# Designing a nanobody against a Herbaspirillum tail fiber assembly protein

The target, a tail fiber assembly protein from Herbaspirillum: MQTFAIIEKDMVVNIVLSDDTEQLARGLAQGQRAEGLPTDSSVAIGDRYAKGKFISCDRSPAPLALDMEQVLARNKVTYTGLMTIAGMAIEPLKDAAELGQATAEELSALAAWRQYRIDLSRVNLSADPVEWPAEPSATP

The starting nanobody, numbered sequentially along its chain: QVQLQESGGGLVQAGGSLRLSCAASGSTIGGKIVGWYRQAPGKQREFVAISVRFINVAAGSVKGRFTISRDNAKNTVYLQMNSLEPEDTAVYYCNVEGKRVNYWGQGTQVTVSA

All the structures and binding outcomes that follow were computed, and none was measured.

## The CDR loops

The first variant combined p.Val52Gln and p.Arg53Ser in CDR2 with p.Glu97Asp in CDR3, and it ranked worse than the starting design. Neither could be placed reliably on the target, so no contact explained the difference. The starting design remained the parent.

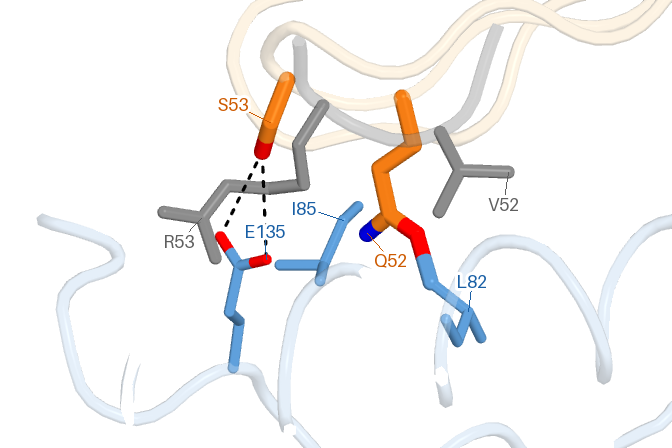
p.Val52Gln and p.Arg53Ser near target Leu82, Ile85 and Glu135, with old side chains gray, new ones orange and target residues blue. In every panel, a dashed line is a polar contact in that particular model; the text counts only contacts that most of the models share.

Next came p.Ile50Leu in CDR2, which was predicted to be harmless. It exchanged one greasy side chain for its isomer and left the binding pose just as uncertain. It was not kept.

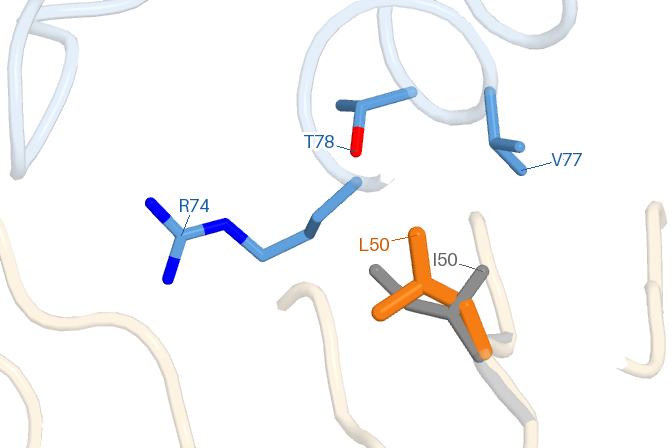
p.Ile50Leu near target Arg74, Val77 and Thr78.

With p.Val34Met in CDR1 and p.Glu97Gln in CDR3, predicted binding was far stronger. A credible pose now emerged, in which Gln97 hydrogen-bonded to the target's Trp132, while Met34 made no consistent contact. Trading a negative charge for a neutral amide may have suited a target loop that carries several acidic residues, but Met34 could also have helped from within the nanobody. This variant became the parent.

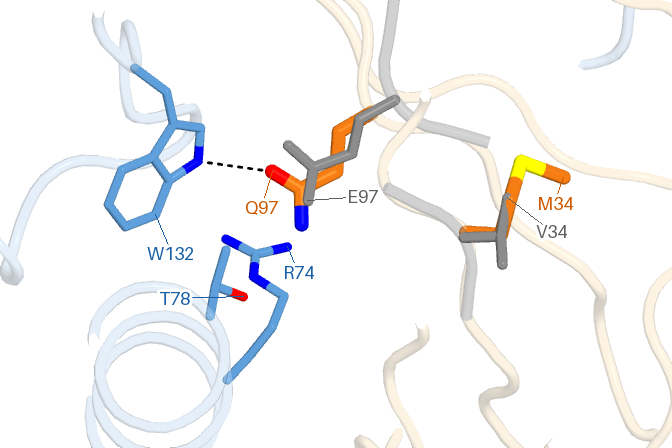
p.Glu97Gln and p.Val34Met with target Arg74, Thr78 and Trp132.

We then had p.Val57Arg in CDR2, together with p.Gln97Met and p.Arg100Tyr in CDR3. This variant ranked far worse, and its pose became unreliable. In the parent, Val57 had rested on the target's Val77, Gln97 had bonded to Trp132, and Arg100 had grazed Pro129. Disturbing any of these might have been responsible, and all three mutations were dropped.

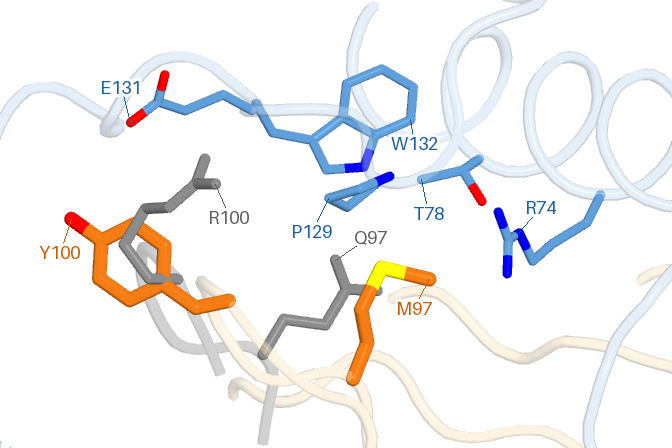
p.Gln97Met and p.Arg100Tyr near target Arg74, Pro129, Glu131 and Trp132.

A single CDR3 mutation, p.Asn102Phe, was predicted to be helpful. The asparagine had only brushed the target's Ile15, Arg74 and Asp128, whereas the phenylalanine packed against Arg74 and Pro129. A flat aromatic ring makes a good partner for both arginine and proline, and it probably filled this space better. The nanobody's framework also gained hydrogen bonds, from Tyr37 to target Arg74 and from Gln106 to the backbone of target Gly27. Phe102 joined the parent.

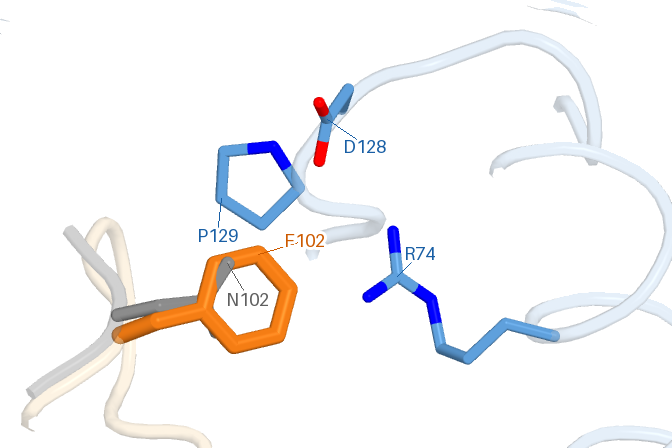
p.Asn102Phe with target Arg74, Asp128 and Pro129.

## CDR2 and the target's helical face

The CDR2 pair p.Phe54Gly and p.Ile55Val ranked worse. Phe54 had lain against the target's Ile85 and Met88, and glycine offered nothing in its place. Val55 still reached target Gly81 and Ile85 but no longer Thr84. Both mutations removed nonpolar surface, the likely cost, and the parent stood.

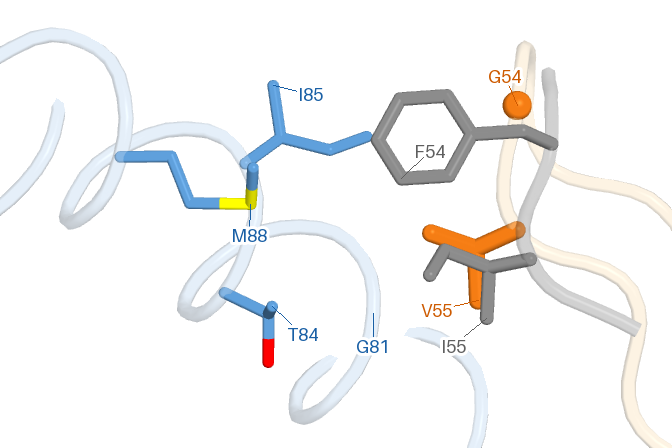
p.Ile55Val and p.Phe54Gly with target Gly81, Thr84, Ile85 and Met88.

Predicted binding was far weaker with p.Ile50Arg. The isoleucine had packed on the target's Arg74 and Val77. The new arginine found hydrogen bonds to target Asn75 and Thr78, but it also brought a positive charge close to Arg74. The pose moved, and the framework's Tyr37 and Gln39 lost their hydrogen bonds. Repulsion and extra length apparently outweighed the new bonds, so Ile50 stayed.

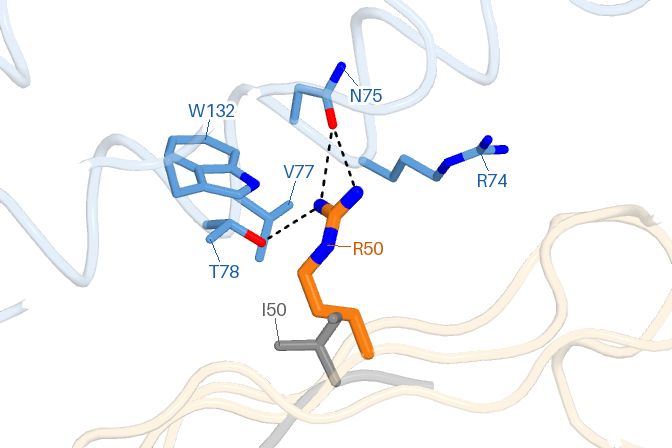
p.Ile50Arg with target Arg74, Asn75, Val77 and Thr78.

At the same position, p.Ile50Trp ranked far worse than the parent and was discarded. No dependable pose remained. Tryptophan carries no charge, so the likelier trouble was bulk: its rings may not have fitted where isoleucine met the target's Arg74 and Val77.

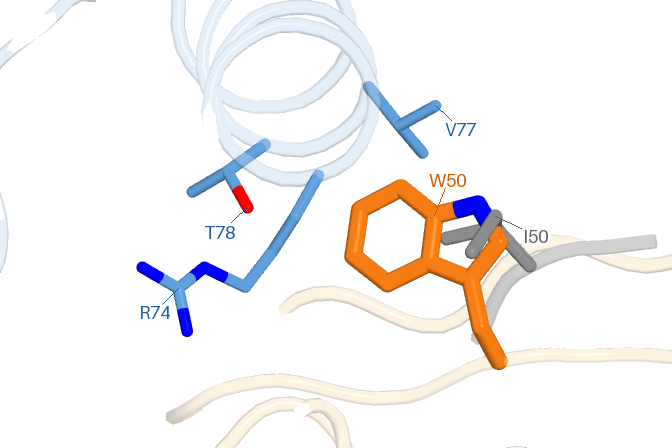
p.Ile50Trp near target Arg74, Val77 and Thr78.

## CDR1 and its partners in the other loops

Combining p.Gly31Asp in CDR1 with p.Gln97His in CDR3 left the ranking about level. Position 31 had no lasting contact before or after. His97 gave up glutamine's hydrogen bond and only skimmed the target's Arg74 and Trp132, while the nanobody's Val52 picked up target Thr78. That bond therefore seemed dispensable, but the parent was retained.

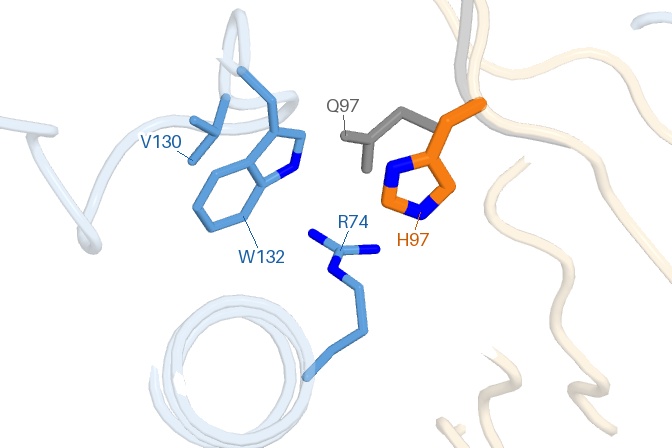
p.Gln97His with target Arg74, Val130 and Trp132.

On its own, p.Gly31Asp was predicted to be harmless. Like the glycine, the aspartate never settled against the target. This suggested that His97 had been roughly neutral too, with no large opposing effects hidden in the pair. Gly31 stayed.

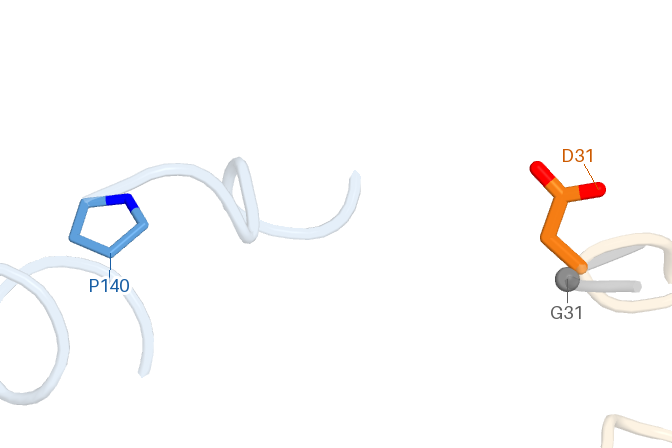
p.Gly31Asp with target Pro140.

The next variant carried p.Gly30Arg and p.Ile33Val in CDR1 and p.Ile55Val in CDR2, and its predicted binding was weaker. Position 30 remained out of regular contact. Ile33 had packed on the target's Thr78 and Trp132, but valine merely grazed Trp132. Val55 kept target Gly81 and gained Leu82 while losing Thr84 and Ile85. Shortening two side chains plausibly loosened the fit, and none of the three mutations was kept.

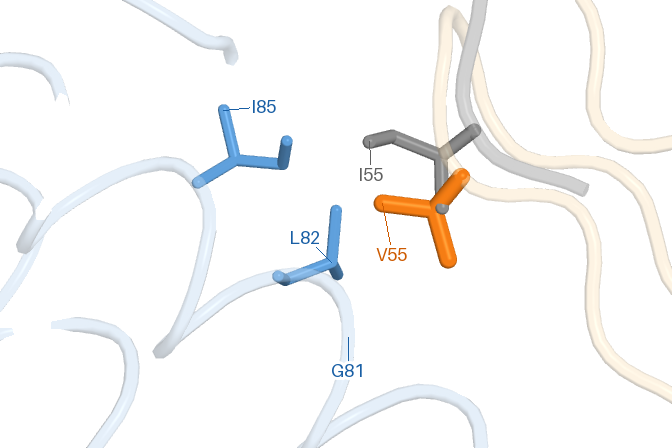
p.Ile55Val with target Gly81, Leu82 and Ile85.

Together, p.Gly31Leu and p.Ile50Pro were predicted to be very harmful and were set aside. The pose could no longer be trusted. Position 31 had tolerated aspartate, so suspicion fell mainly on proline, which replaced the side chain resting on target Arg74 and Val77 and can distort a strand. Leu31 was not tested alone, however.

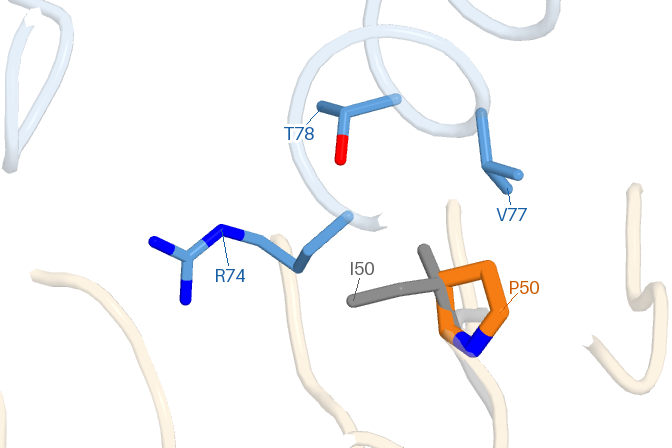
p.Ile50Pro near target Arg74, Val77 and Thr78, with the variant laid onto the parent's pose.

A variant with p.Gly30Ser, p.Ile50Thr and, in CDR3, p.Tyr103Leu ranked far worse. Ser30, like the glycine, had no stable contact. Thr50 held on to the target's Val77 but lost Arg74, and Leu103 lost the tyrosine's packing on target Leu17. The framework's Gly105 also lost its backbone hydrogen bond to target Asn14. Two separate patches had thinned, which probably explained the fall, and the parent was unchanged.

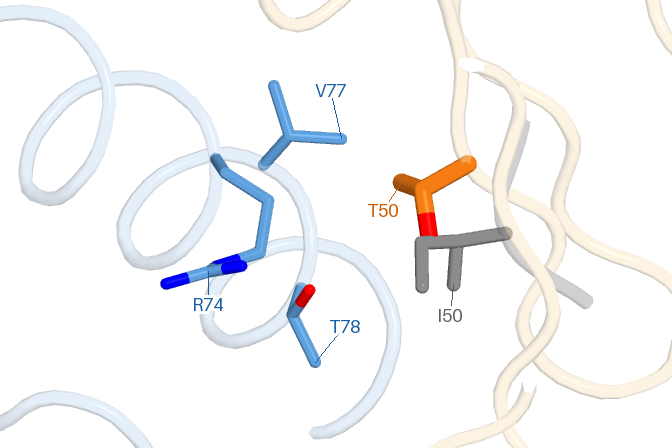
p.Ile50Thr with target Arg74, Val77 and Thr78.

## The tip of CDR2, and CDR3 beside the target's C-terminal loop

For p.Val52His with p.Ile55Gln, predicted binding was much weaker. Val52 had packed on the target's Leu82 and Ile85, while histidine met Thr78 and Leu82. Gln55 hydrogen-bonded to the backbone of target Val77 and kept Gly81, but left Thr84 and Ile85. Neither position now covered Ile85, and the framework's Phe47 lost target Ala73 and Val77. The new bond seemed poor compensation for that packing, and the pair was dropped.

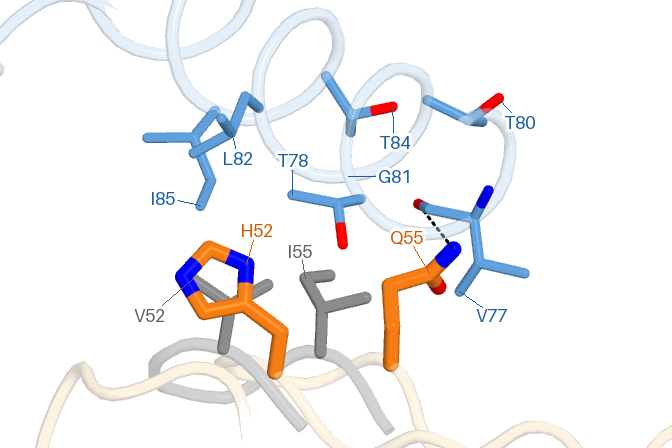
p.Ile55Gln and p.Val52His with target Val77, Thr78, Gly81, Leu82 and Ile85.

The combination of p.Phe54Leu, p.Val57Thr and p.Arg100Leu was predicted to be strongly harmful. Leu54 lost the phenylalanine's contacts with target Ile85 and Met88. Thr57 still sat on target Val77, and Leu100 only brushed target Gln23, Pro129 and Glu131, where arginine had brushed Pro129. The pose shifted, taking the framework's Gln39 and Gln44 away from target Leu64. No single mutation could be blamed, and none was kept.

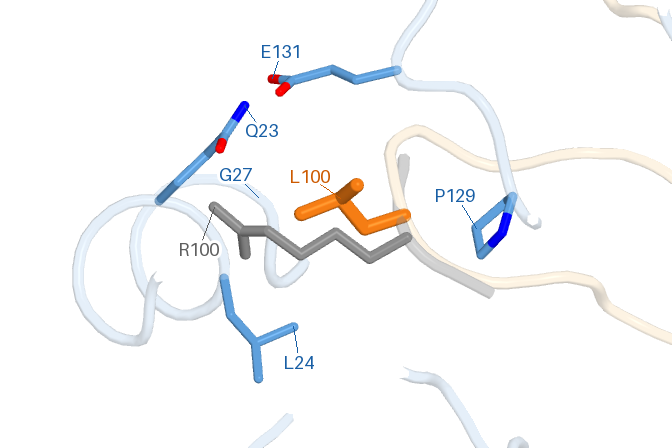
p.Arg100Leu with target Gln23, Pro129 and Glu131.

Then came p.Val52Thr, p.Phe54Ile and, in CDR3, p.Gly98Ser, a variant that ranked better. Thr52 traded valine's packing on target Leu82 and Ile85 for a hydrogen bond to Glu135. Ile54 left target Met88 and nestled among Leu82, Ile85, Trp113 and Glu135. Position 98 still had no regular contact. Between Thr52 and Ile54, the nanobody's Arg53 gained hydrogen bonds to target Glu135 and the backbone of Pro136. CDR2 thus appeared to gain a polar anchor while keeping the greasy patch covered, though the credit could not be divided. All three mutations entered the parent.

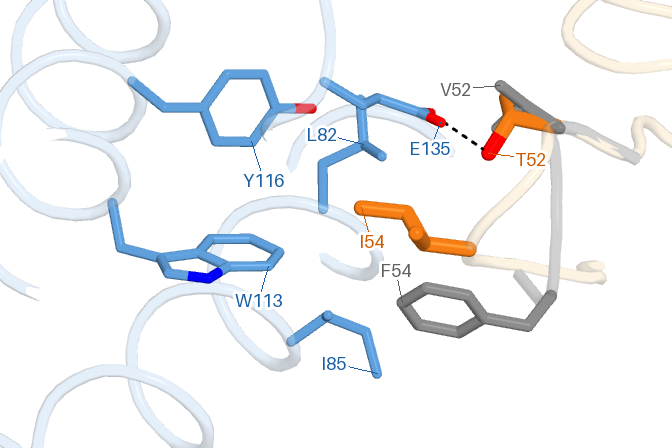
p.Phe54Ile and p.Val52Thr with target Leu82, Ile85, Trp113 and Glu135.

With p.Gly26Val in CDR1, p.Val57Ser and p.Gln97Phe, predicted binding was weaker. Position 26 had no persistent contact either way, and Ser57 only grazed target Val77, on which valine had packed. In this parent, Gln97 rested on target Pro129 and hydrogen-bonded to the backbone of Val130; phenylalanine kept only the packing. The pose moved, and the nanobody's Arg53 lost its backbone bond to target Glu135. These losses probably added up, and the parent stood.

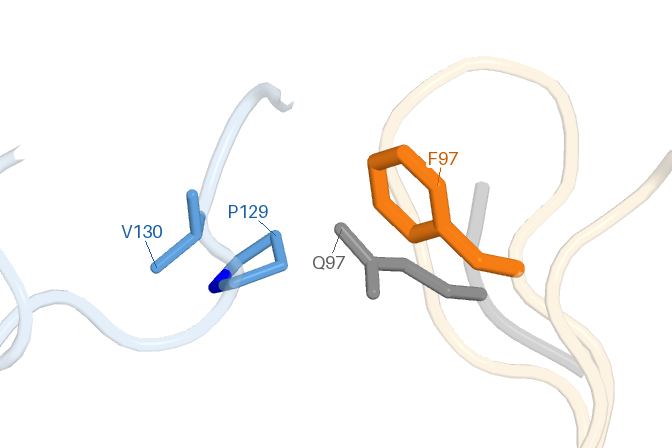
p.Gln97Phe with target Pro129 and Val130.

## The whole interface

That parent was the best design overall. It carried p.Val34Met, p.Val52Thr, p.Phe54Ile, p.Glu97Gln, p.Gly98Ser and p.Asn102Phe, ranked far better than the start, and had a confidently predicted interface.

Its sequence: QVQLQESGGGLVQAGGSLRLSCAASGSTIGGKIMGWYRQAPGKQREFVAISTRIINVAAGSVKGRFTISRDNAKNTVYLQMNSLEPEDTAVYYCNVQSKRVFYWGQGTQVTVSA

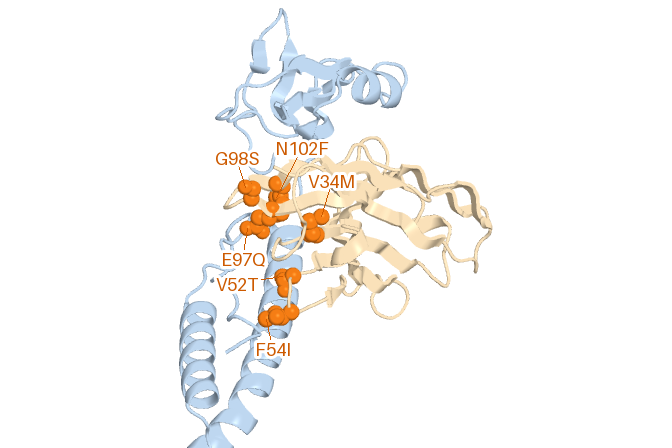
The final complex, with the target pale blue, the nanobody pale orange and side chains that differ from the start as orange spheres.

On the target's helical face, from Arg74 to Ile85, the predictions favored medium-sized, branched nonpolar side chains: the nanobody's Ile50, Ile54, Ile55 and Val57. Along the target's C-terminal loop, they favored a neutral polar residue at binder position 97, and a design with Thr52 and Arg53 bonded to target Glu135, Arg100 salt-bridged to Glu131, and Ile33 on Trp132. An aromatic ring at binder position 102, joining target Arg74 and Pro129, was the one gain traced to a single mutation.

The framework carried much of the rest. The binder's Tyr37 and Phe47 met target Arg74, Gln39 and Arg45 bonded to the backbone of Leu64, and Trp104 and Gly105, next to CDR3's Tyr103, lay along the strand containing Asn14 and Ile15.

The predictions argued against positive charge or great bulk at binder position 50 and, less directly, against trimming the side chains that covered the helix or giving up that cover for an isolated hydrogen bond.